The starting design is an antibody Fv directed at a RusA family crossover junction endodeoxyribonuclease from Peptostreptococcaceae. Its VH domain lies against a lysine-rich strand and a nearby loop, while VL covers a helix.

Target: MRKVKFKIATPVVAKQRPRLGKNGHIYTPTETKVFEQICKLSYKDYYFDKEYIAVKIKFLFEVPKSYSNKKREEALKGNIRPTKADIDNYIKSVLDGLNGVAWSDDRYITAIMAEKVFAEKSEVIVEIENIA

Starting design: VH: DVQLQESGPSLVKPSQTLSLTCSVTGDSITFDPWSWIRKFPGNRLEYMGYVGYSGSTGYNPSLKSRISITRDTSKNQYYLDLNSVTTEDTATYYCANDVSGYWGQGTLVTVSA VL: DIVLTQSPATLSVTPGNSVSLSCRASQSIMYGLHWYQQKSHESPRLLIKYATIRESGIPSRFSGSGSGTDFTLSINSVETEDFGMYFCQQVLNPHYTFGGGTKLEIK

Here is the predicted structure of the unmutated complex.
């Protein structure tokens, strides 16, 4: 059994659909490309080559400064959760950034769990474990 | 709060092994890579290597096979062994989680006869 | 090996003025550059990660720019507490080399 746990020390960027530019060209927003590079640069561990794996992802979002002290306490306890973007778009951006870097191919991911929570600091926590 | 503290000898003789311990409090070393970095006289920084969550290591090629970084997760400690030291290994040694920006205070190690 | 060349080696500035510090990589490192400050008798302090992202708790007068091979750390309206050494580090390839540093000193 091999398990890896690491962080991507930056706010997550959701995977955005390609956009039609004013000149008719299709493009992917630059923020998505930069986030995927940061995922790649954050990984400094074992390469899961053609191994069945389970992936856990925890998306941490800094509590907005506009929250009252009471609302901040509830957010940090997990009683208030981030709702701004669909979690599947966050999952996709992390998986695309780590594909071919942490593992050989997304097809070997046979289980995935993810959550969005408020925290003191915006970052992404990732766990990878092979399935025996 | 996360704190890192280096410990070990401040004086090592040439040809011996330099052994340092990093004690981590406030977070688990079973998370992220954990690194050793040294600063030579004259303010030059050198990344020495890391140990990852899985126990995987990555070492600076200039240190060849002289370096070993290990960990003891039950004690929340990780270690540096640098073999066959010379006076050129005199430096301030830091343990760090440079992804998260946590650094120890540093410990000066002098290699001298 | 990826070589980082920092310039200038020493930069003298009057508090209140703005400065820019350069780090140039021998090959493209994309956004894989960190900037550190180190004052005398202190540990390095991470300022900017991945070329442009300010670390939490770092004053807004610090900013990073660049990608590829040319990177800049900018300090707007230098304060007396900003004097010390500044290092860049590449985080693309293992052994994650550091630049030689820039000393920021009072003019």
């Amino acid at each position: 059994m091999r398990k890896v746990k690491f962080k991507i020390a930056t706010p997550v960027v959701a995977k955005q659909r390609p956009r039609l530019g004013k000149n008719g060209h299709i493009y992917t927003p630059t923020e998505t490309k930069v986030f995927e590079q940061i995922c790649k640069l954050s990984y400094k561990d074992y390469y899961f080559d053609k191994e069945y794996i389970a992936v856990k992802i925890k998306f941490l979002f800094e509590v907005p400064k506009s929250y009252s002290n009471k609302k901040r306490e509830e957010a940090l306890k997990g009683n208030i959760r981030p709702t701004k973007a669909d979690i599947d778009n966050y999952i996709k951006s992390v998986l695309d950034g780590l594909n071919g870097v942490a593992w050989s191919d997304d097809r070997y991911i046979t289980a995935i769990m993810a959550e969005k929570v408020f925290a003191e600091k915006s970052e992404v926590i990732v766990e990878i474990e092979n399935i025996a | 709060d996360v704190q890192l503290q280096e410990s070990g000898p401040s004086l090592v003789k040439p040809s011996q092994t330099l052994s340092l311990t990093c004690s981590v409090t406030g977070d688990s070393i079973t998370f992220d890579p954990w690194s050793w970095i040294r600063k030579f006289p004259g303010n030059r920084l050198e990344y020495m290597g890391y140990v990852g969550y899985s126990g995987s290591t990555g070492y600076n090629p200039s240190l060849k096979s002289r370096i070993s970084i290990t960990r003891d997760t039950s004690k929340n400690q990780y270690y540096l062994d640098l073999n066959s030291v010379t006076t050129e290994d005199t430096a301030t040694y830091y343990c760090a989680n440079d992804v998260s920006g946590y650094w120890g205070q540093g410990t000066l190690v002098t290699v001298s006869a | 090996d990826i070589v980082l060349t920092q310039s200038p080696a020493t930069l003298s500035v009057t508090p209140g003025n703005s400065v820019s510090l350069s780090c140039r990589a021998s090959q493209s490192i994309m956004y894989g550059l960190h900037w550190y400050q180190q004052k005398s008798h202190e540990s390095p302090r991470l300022l900017i990660k991945y070329a442009t992202i300010r670390e939490s708790g770092i004053p807004s007068r610090f900013s990073g720019s660049g990608s590829g091979t040319d990177f800049t750390l900018s300090i707007n309206s230098v304060e007396t507490e900003d004097f010390g050494m500044y290092f860049c580090q590449q985080v693309l390839n293992p052994h994650y080399t550091f630049g030689g540093g820039t000393k920021l000193e009072i003019k």

Numbering runs sequentially along each chain, not by an antibody scheme. Binder residues carry VH or VL; all others are the target's. VH Phe31 and VH Asp32 meet the strand at Lys5 and Lys7, CDR-H2 surrounds Asp45, and VL Tyr50 rests on Ile38 and Leu41. All structures and binding effects here are computed and would need experimental confirmation. Each mutant is made from the best design so far, called the reference.

Q: Report the expected binding outcome of VH p.Ser56Arg + VL p.Lys49Met.

A: Likely much impaired relative to the reference. VH Ser56 hydrogen-bonds to Asp45, and the framework residue VL Lys49 to the Ala9 backbone, despite the like charge of nearby Lys121. The mutant cannot be placed reliably, so neither replacement can be singled out.

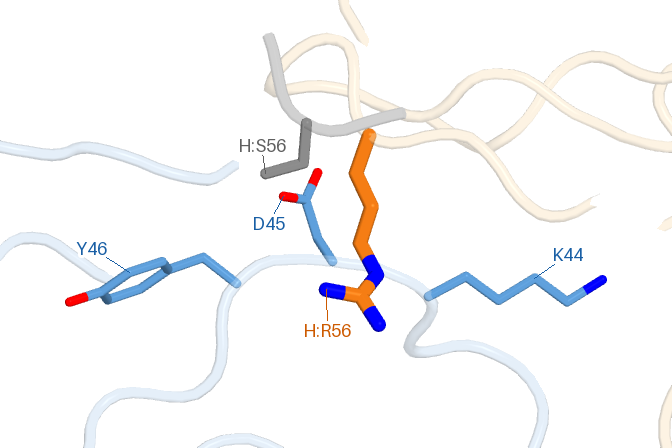
VH p.Ser56Arg near Lys44, Asp45 and Tyr46, with the old side chain gray, the new one orange and target residues blue. In every panel, a dashed line is a polar contact in that particular model; the text follows the consensus of the predictions, so the two can differ.

Q: Consider VL p.Tyr31Asp. Does it raise, lower or preserve predicted binding?

A: Lowers it sharply, leaving no trustworthy model of the complex. The CDR-L1 tyrosine lies against Val34 and Gln37, and a short, charged side chain probably suits this helix face poorly.

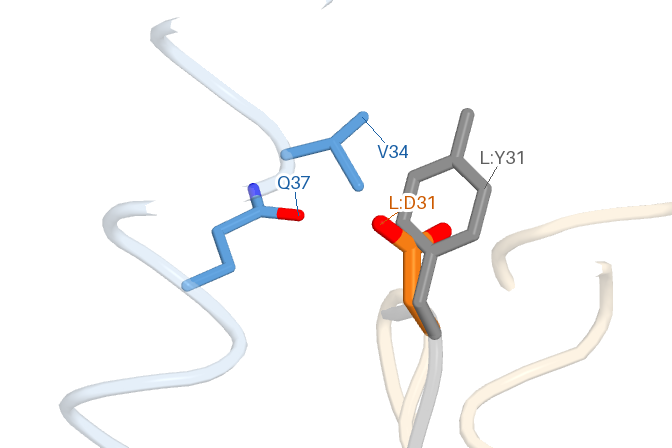
VL p.Tyr31Asp beside Val34 and Gln37.

Q: How would you describe the predicted impact of VH p.Tyr53Lys + VL p.Ser56Gly?

A: Strongly negative, most likely, with the binding position uncertain. VH Tyr53 covers Lys3, Val4 and Lys5, and its backbone bonds to Asp45; VL Ser56 only grazes Lys121. Adding lysine beside lysines could cause repulsion, though the replacements are not separated.

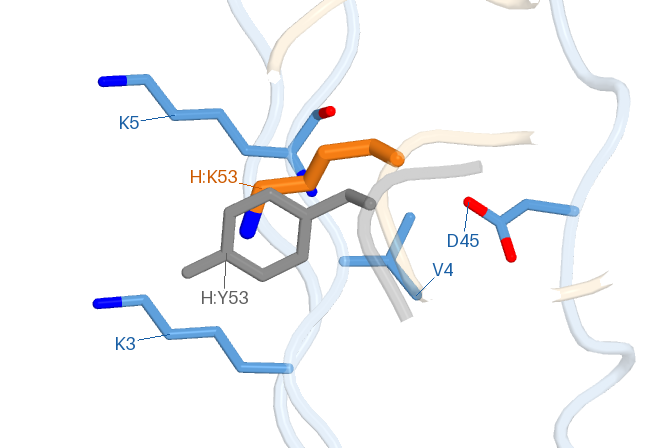
VH p.Tyr53Lys near Lys3, Val4, Lys5 and Asp45.

Q: After VH p.Gly52Thr + VL p.Tyr31Ile, is the binder predicted to bind more or less avidly?

A: More avidly, it seems. Where glycine hardly reaches Asp45, VH Thr52 hydrogen-bonds to it and leans on both it and Lys44. VL Ile31 trades Val34 for Ile38, a good nonpolar match, and retains Gln37. VH Tyr53 loses its backbone bond to Asp45, and VL Met30 leaves Gln37. Either replacement may drive the gain; both enter the reference.

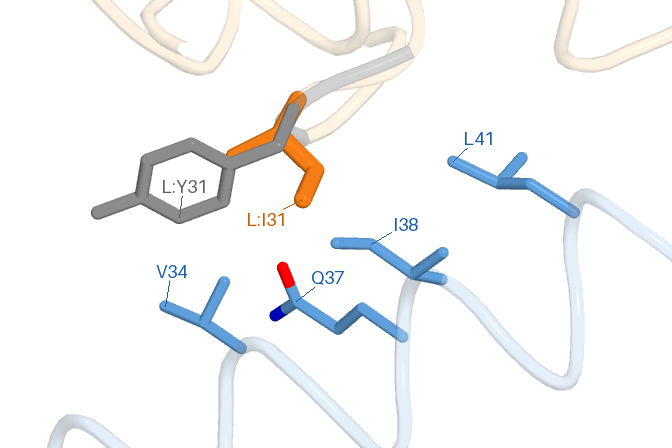
VL p.Tyr31Ile beside Val34, Gln37, Ile38 and Leu41.

Q: True or false: VH p.Tyr53Ser is predicted to outperform the reference.

A: True, it would outperform it. Serine gives up the ring's contact with Lys3 and Val4, but still touches Lys5 and hydrogen-bonds to the Lys5 backbone and to Asp45. VH Phe31 gains Phe6, VH Asp32 pairs backbones with Lys5, and VH Asp98 forms a salt bridge with Lys44. A small hydroxyl side chain apparently lets the loops settle closer. This becomes the reference.

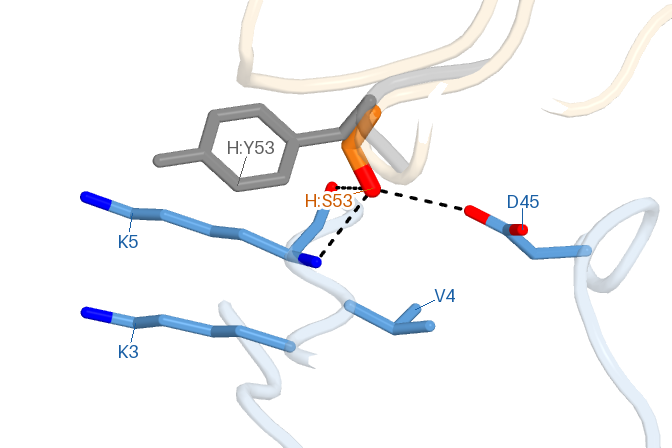
VH p.Tyr53Ser among Lys3, Val4, Lys5 and Asp45.

Q: Report the expected binding outcome of VH p.Ser53Glu.

A: Likely severely impaired. Glutamate makes only glancing contacts and none of serine's hydrogen bonds. The VH Asp32 backbone pairing, the VH Asp98 salt bridge and the bond from VH Ser100 to Lys7 also go. Despite the nearby lysines, a longer acid probably fits badly next to Asp45.

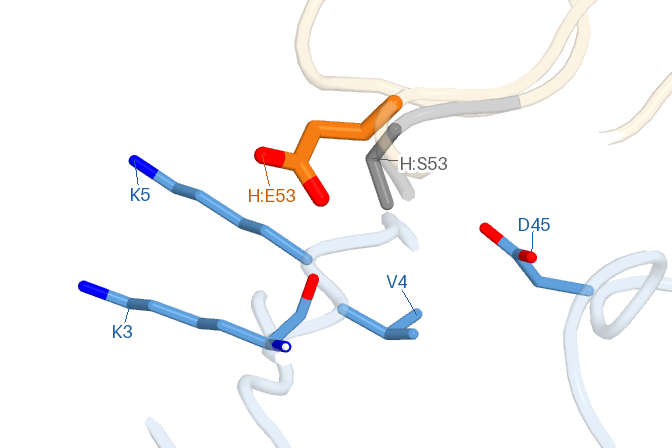
VH p.Ser53Glu among Lys3, Val4, Lys5 and Asp45.

Q: Consider VH p.Phe31Asp + VH p.Val99Trp. Does the pair raise, lower or preserve predicted binding?

A: Lowers it. The CDR-H1 phenylalanine spans Lys5, Phe6, Lys7 and Ile125; aspartate keeps only Lys5, with a salt bridge. Tryptophan in CDR-H3, like the valine before it, merely brushes the target. VH Asp27 gains a salt bridge to Lys7, but the VH Asp32 backbone pairing and VH Ser100 bond disappear. New charge pairs seemingly cannot repay these losses.

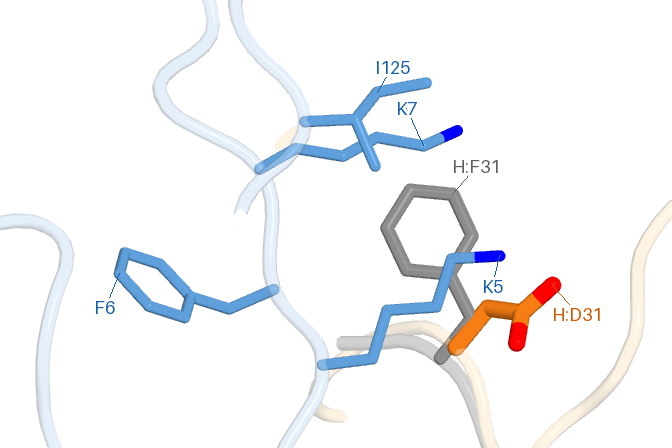
VH p.Phe31Asp against Lys5, Phe6, Lys7 and Ile125.

Q: How would you describe the predicted impact of VH p.Ser54Arg + VL p.Tyr50Thr?

A: Very negative, most likely, and no dependable arrangement emerges. VH Ser54 holds Asp45 through backbone and side chain, while VL Tyr50 covers Ile38 and Leu41 and bonds to Ser42. Arginine may be too bulky, threonine too short, or both.

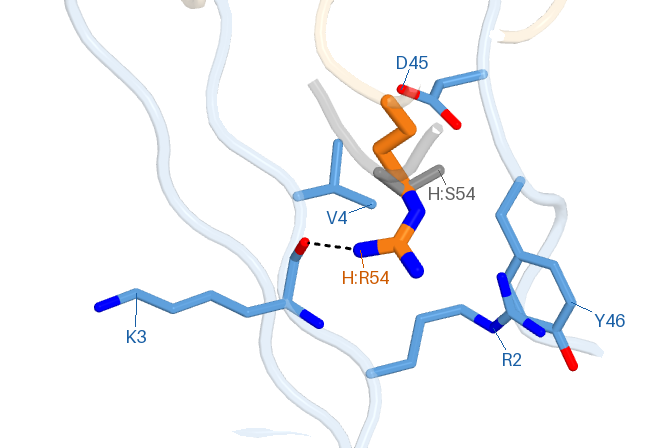
VH p.Ser54Arg near Arg2, Lys3, Val4, Asp45 and Tyr46.

Q: After VH p.Asp98Tyr, is binding expected to be more or less avid?

A: Less avid, it seems. Tyrosine only skims Lys44, and the lost salt bridge is the probable cause. VH Tyr50 also leaves Lys44 and VH Ser100 releases Lys7. New contacts from VH Asp27 to Lys7, VL Met30 to Leu41 and VL Val91 to Lys44 do not compensate.

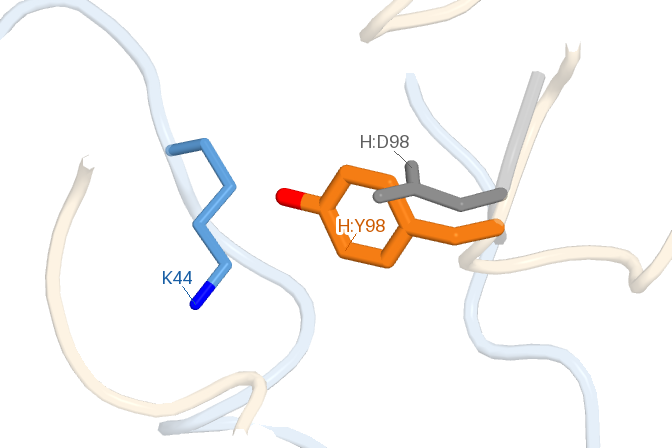
VH p.Asp98Tyr beside Lys44.

Q: True or false: VH p.Pro33Ala + VH p.Val99Ala is predicted to outperform the reference.

A: True. VH Ala33 largely gives up proline's contact with Lys44, while VH Ala99 nestles against Lys7, which valine scarcely reached. VH Ser100 loses its bond, but in CDR-L3, VL Pro94 now touches Lys44 and VL Tyr96 hydrogen-bonds to it. Smaller side chains may allow closer seating. Both replacements join the reference.

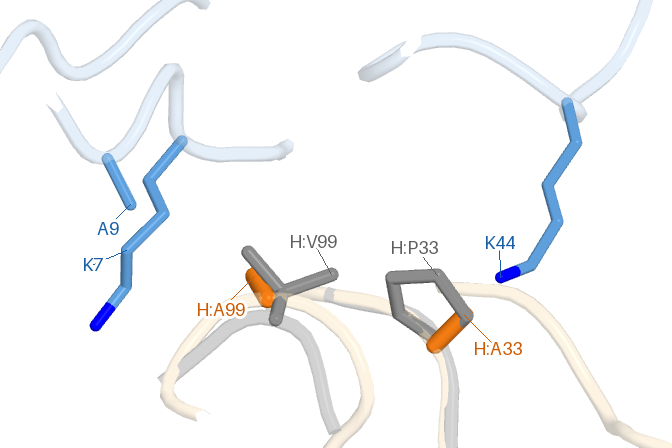
VH p.Val99Ala and VH p.Pro33Ala with Lys7, Ala9 and Lys44.

Q: Report the expected binding outcome of VH p.Asp98Asn + VL p.Pro94Asn.

A: Likely impaired. Both original residues engage Lys44, by charge and by packing respectively, and neither asparagine keeps a lasting contact. VL Val91 gains a backbone bond to Lys44, but the VL Tyr96 bond and the VH Asp32 salt bridge to Lys7 are lost. Disturbing the cradle around Lys44 is a plausible cause.

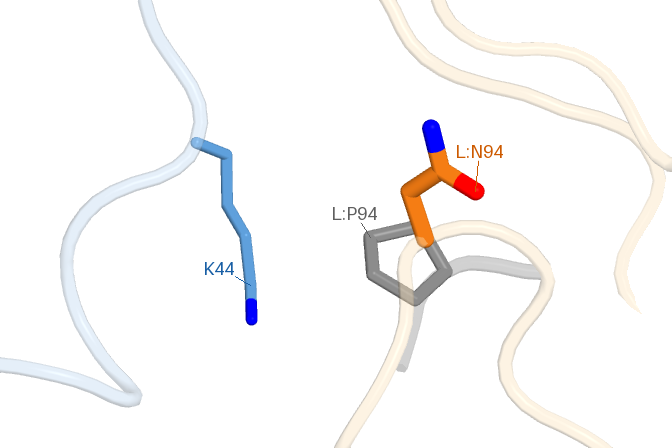
VL p.Pro94Asn beside Lys44.

Q: Consider VL p.Leu92Ala. Does it raise, lower or preserve predicted binding?

A: Preserves it. Alanine loses most of leucine's contact with Leu41, while VH Thr52 picks up contact with Lys44. The leucine appears dispensable, but without a gain the reference stays unchanged.

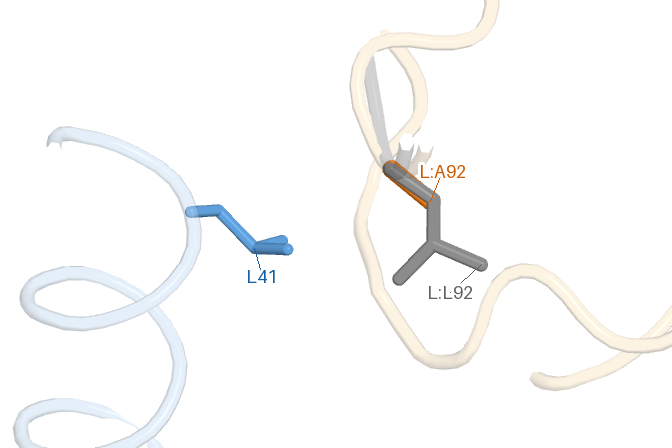
VL p.Leu92Ala beside Leu41.

Q: How would you describe the predicted impact of VH p.Ala33Pro + VL p.Met30Tyr?

A: Negative, most likely. Proline regains Lys44, and tyrosine lies against Gln37, which methionine only grazed. However, VL Pro94 leaves Lys44, VL Tyr50 loses its bond to Ser42, and VH Ser53 its backbone bond to Asp45. Added bulk at either site may displace better contacts.

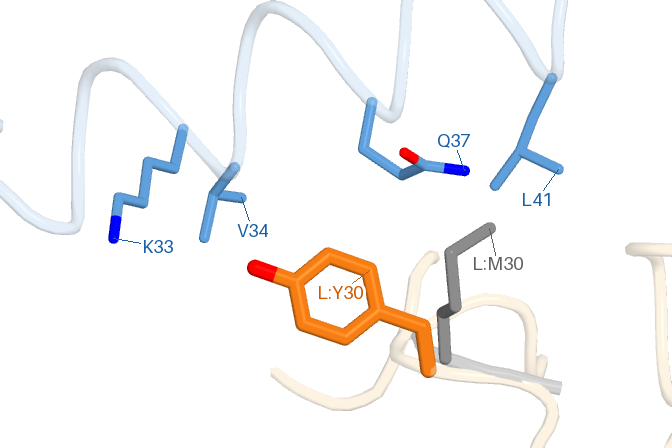
VL p.Met30Tyr near Lys33, Val34, Gln37 and Leu41.

Q: After VH p.Thr52Gln + VL p.Tyr50Met, is binding expected to be more or less avid?

A: Far less avid, it seems. Glutamine still touches Asp45 but bonds to the Lys44 backbone instead. Methionine covers Ile38 and Leu41 yet has no hydroxyl for Ser42. VL Met30 and VL Leu92 gain contacts, but VH Asp32 loses its salt bridge, VH Tyr50 leaves Lys44, and VH Ser53 loses packing against Lys5. Either missing hydroxyl could matter.

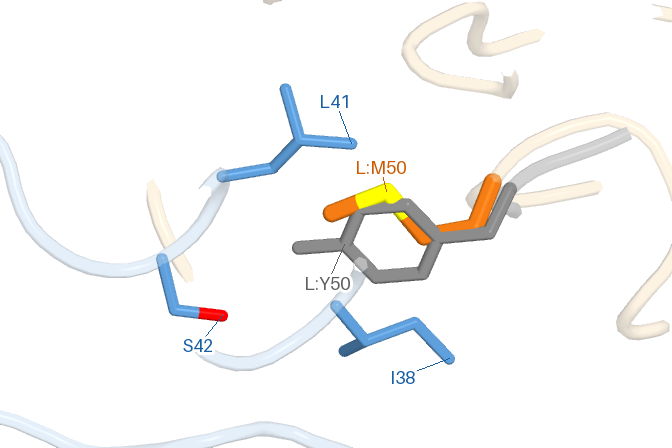
VL p.Tyr50Met against Ile38, Leu41 and Ser42.

Q: True or false: VH p.Ser53Leu + VH p.Asp98Glu is predicted to outperform the reference.

A: False, it would underperform by a wide margin. Leucine lies against Val4 and Lys5 without serine's hydrogen bonds. Glutamate keeps the charge but loses Lys44, suggesting that length matters too. VH Ser56 regains Asp45, while the VH Asp32 salt bridge and the packing of VH Ala99 and VL Pro94 vanish. The reference stands.

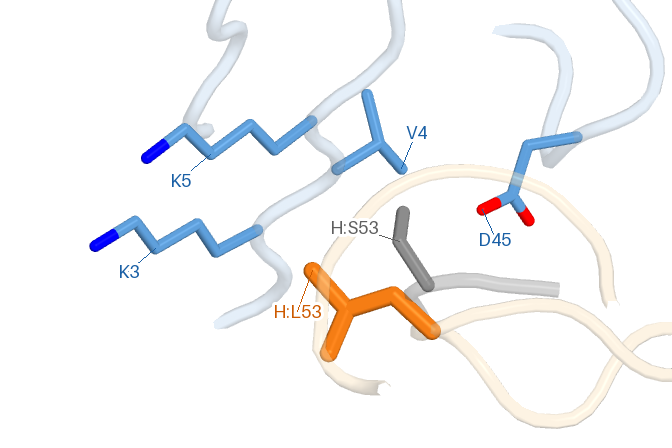
VH p.Ser53Leu among Lys3, Val4, Lys5 and Asp45.

The best design overall carries VH p.Pro33Ala + VH p.Gly52Thr + VH p.Tyr53Ser + VH p.Val99Ala + VL p.Tyr31Ile. Its interface is modelled with confidence, and it is predicted to bind far better than the starting design.

Final design: VH: DVQLQESGPSLVKPSQTLSLTCSVTGDSITFDAWSWIRKFPGNRLEYMGYVTSSGSTGYNPSLKSRISITRDTSKNQYYLDLNSVTTEDTATYYCANDASGYWGQGTLVTVSA VL: DIVLTQSPATLSVTPGNSVSLSCRASQSIMIGLHWYQQKSHESPRLLIKYATIRESGIPSRFSGSGSGTDFTLSINSVETEDFGMYFCQQVLNPHYTFGGGTKLEIK

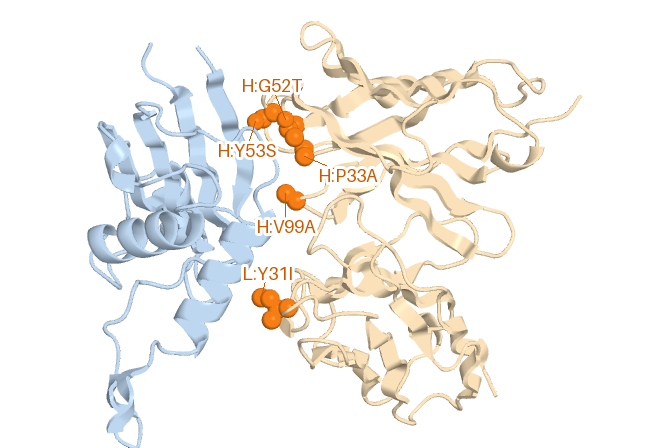
The whole final complex, with the target pale blue, the binder pale orange and side chains that differ from the start as orange spheres.

For this target, the predictions favor small hydroxyl side chains around Asp45: VH Thr52, VH Ser53 and VH Ser54. Lys44 is best met by the short acid VH Asp98, supported by VH Tyr50, VL Pro94 and VL Tyr96. Along the strand, they favor the ring of VH Phe31 and the charge of VH Asp32, with alanines at VH 33 and 99 leaving room. The helix suits a nonpolar VL Ile31 and a VL Tyr50 that offers both ring and hydroxyl, while VL 92 tolerates trimming.

The predictions argue against long or charged replacements in CDR-H2, an acid at VL 31, and giving up aspartate at VH 98, although several of these were tried only in pairs. Despite the many lysines, added negative charge is not enough: the favored side chains fit closely and leave neighbouring hydrogen bonds and salt bridges largely intact.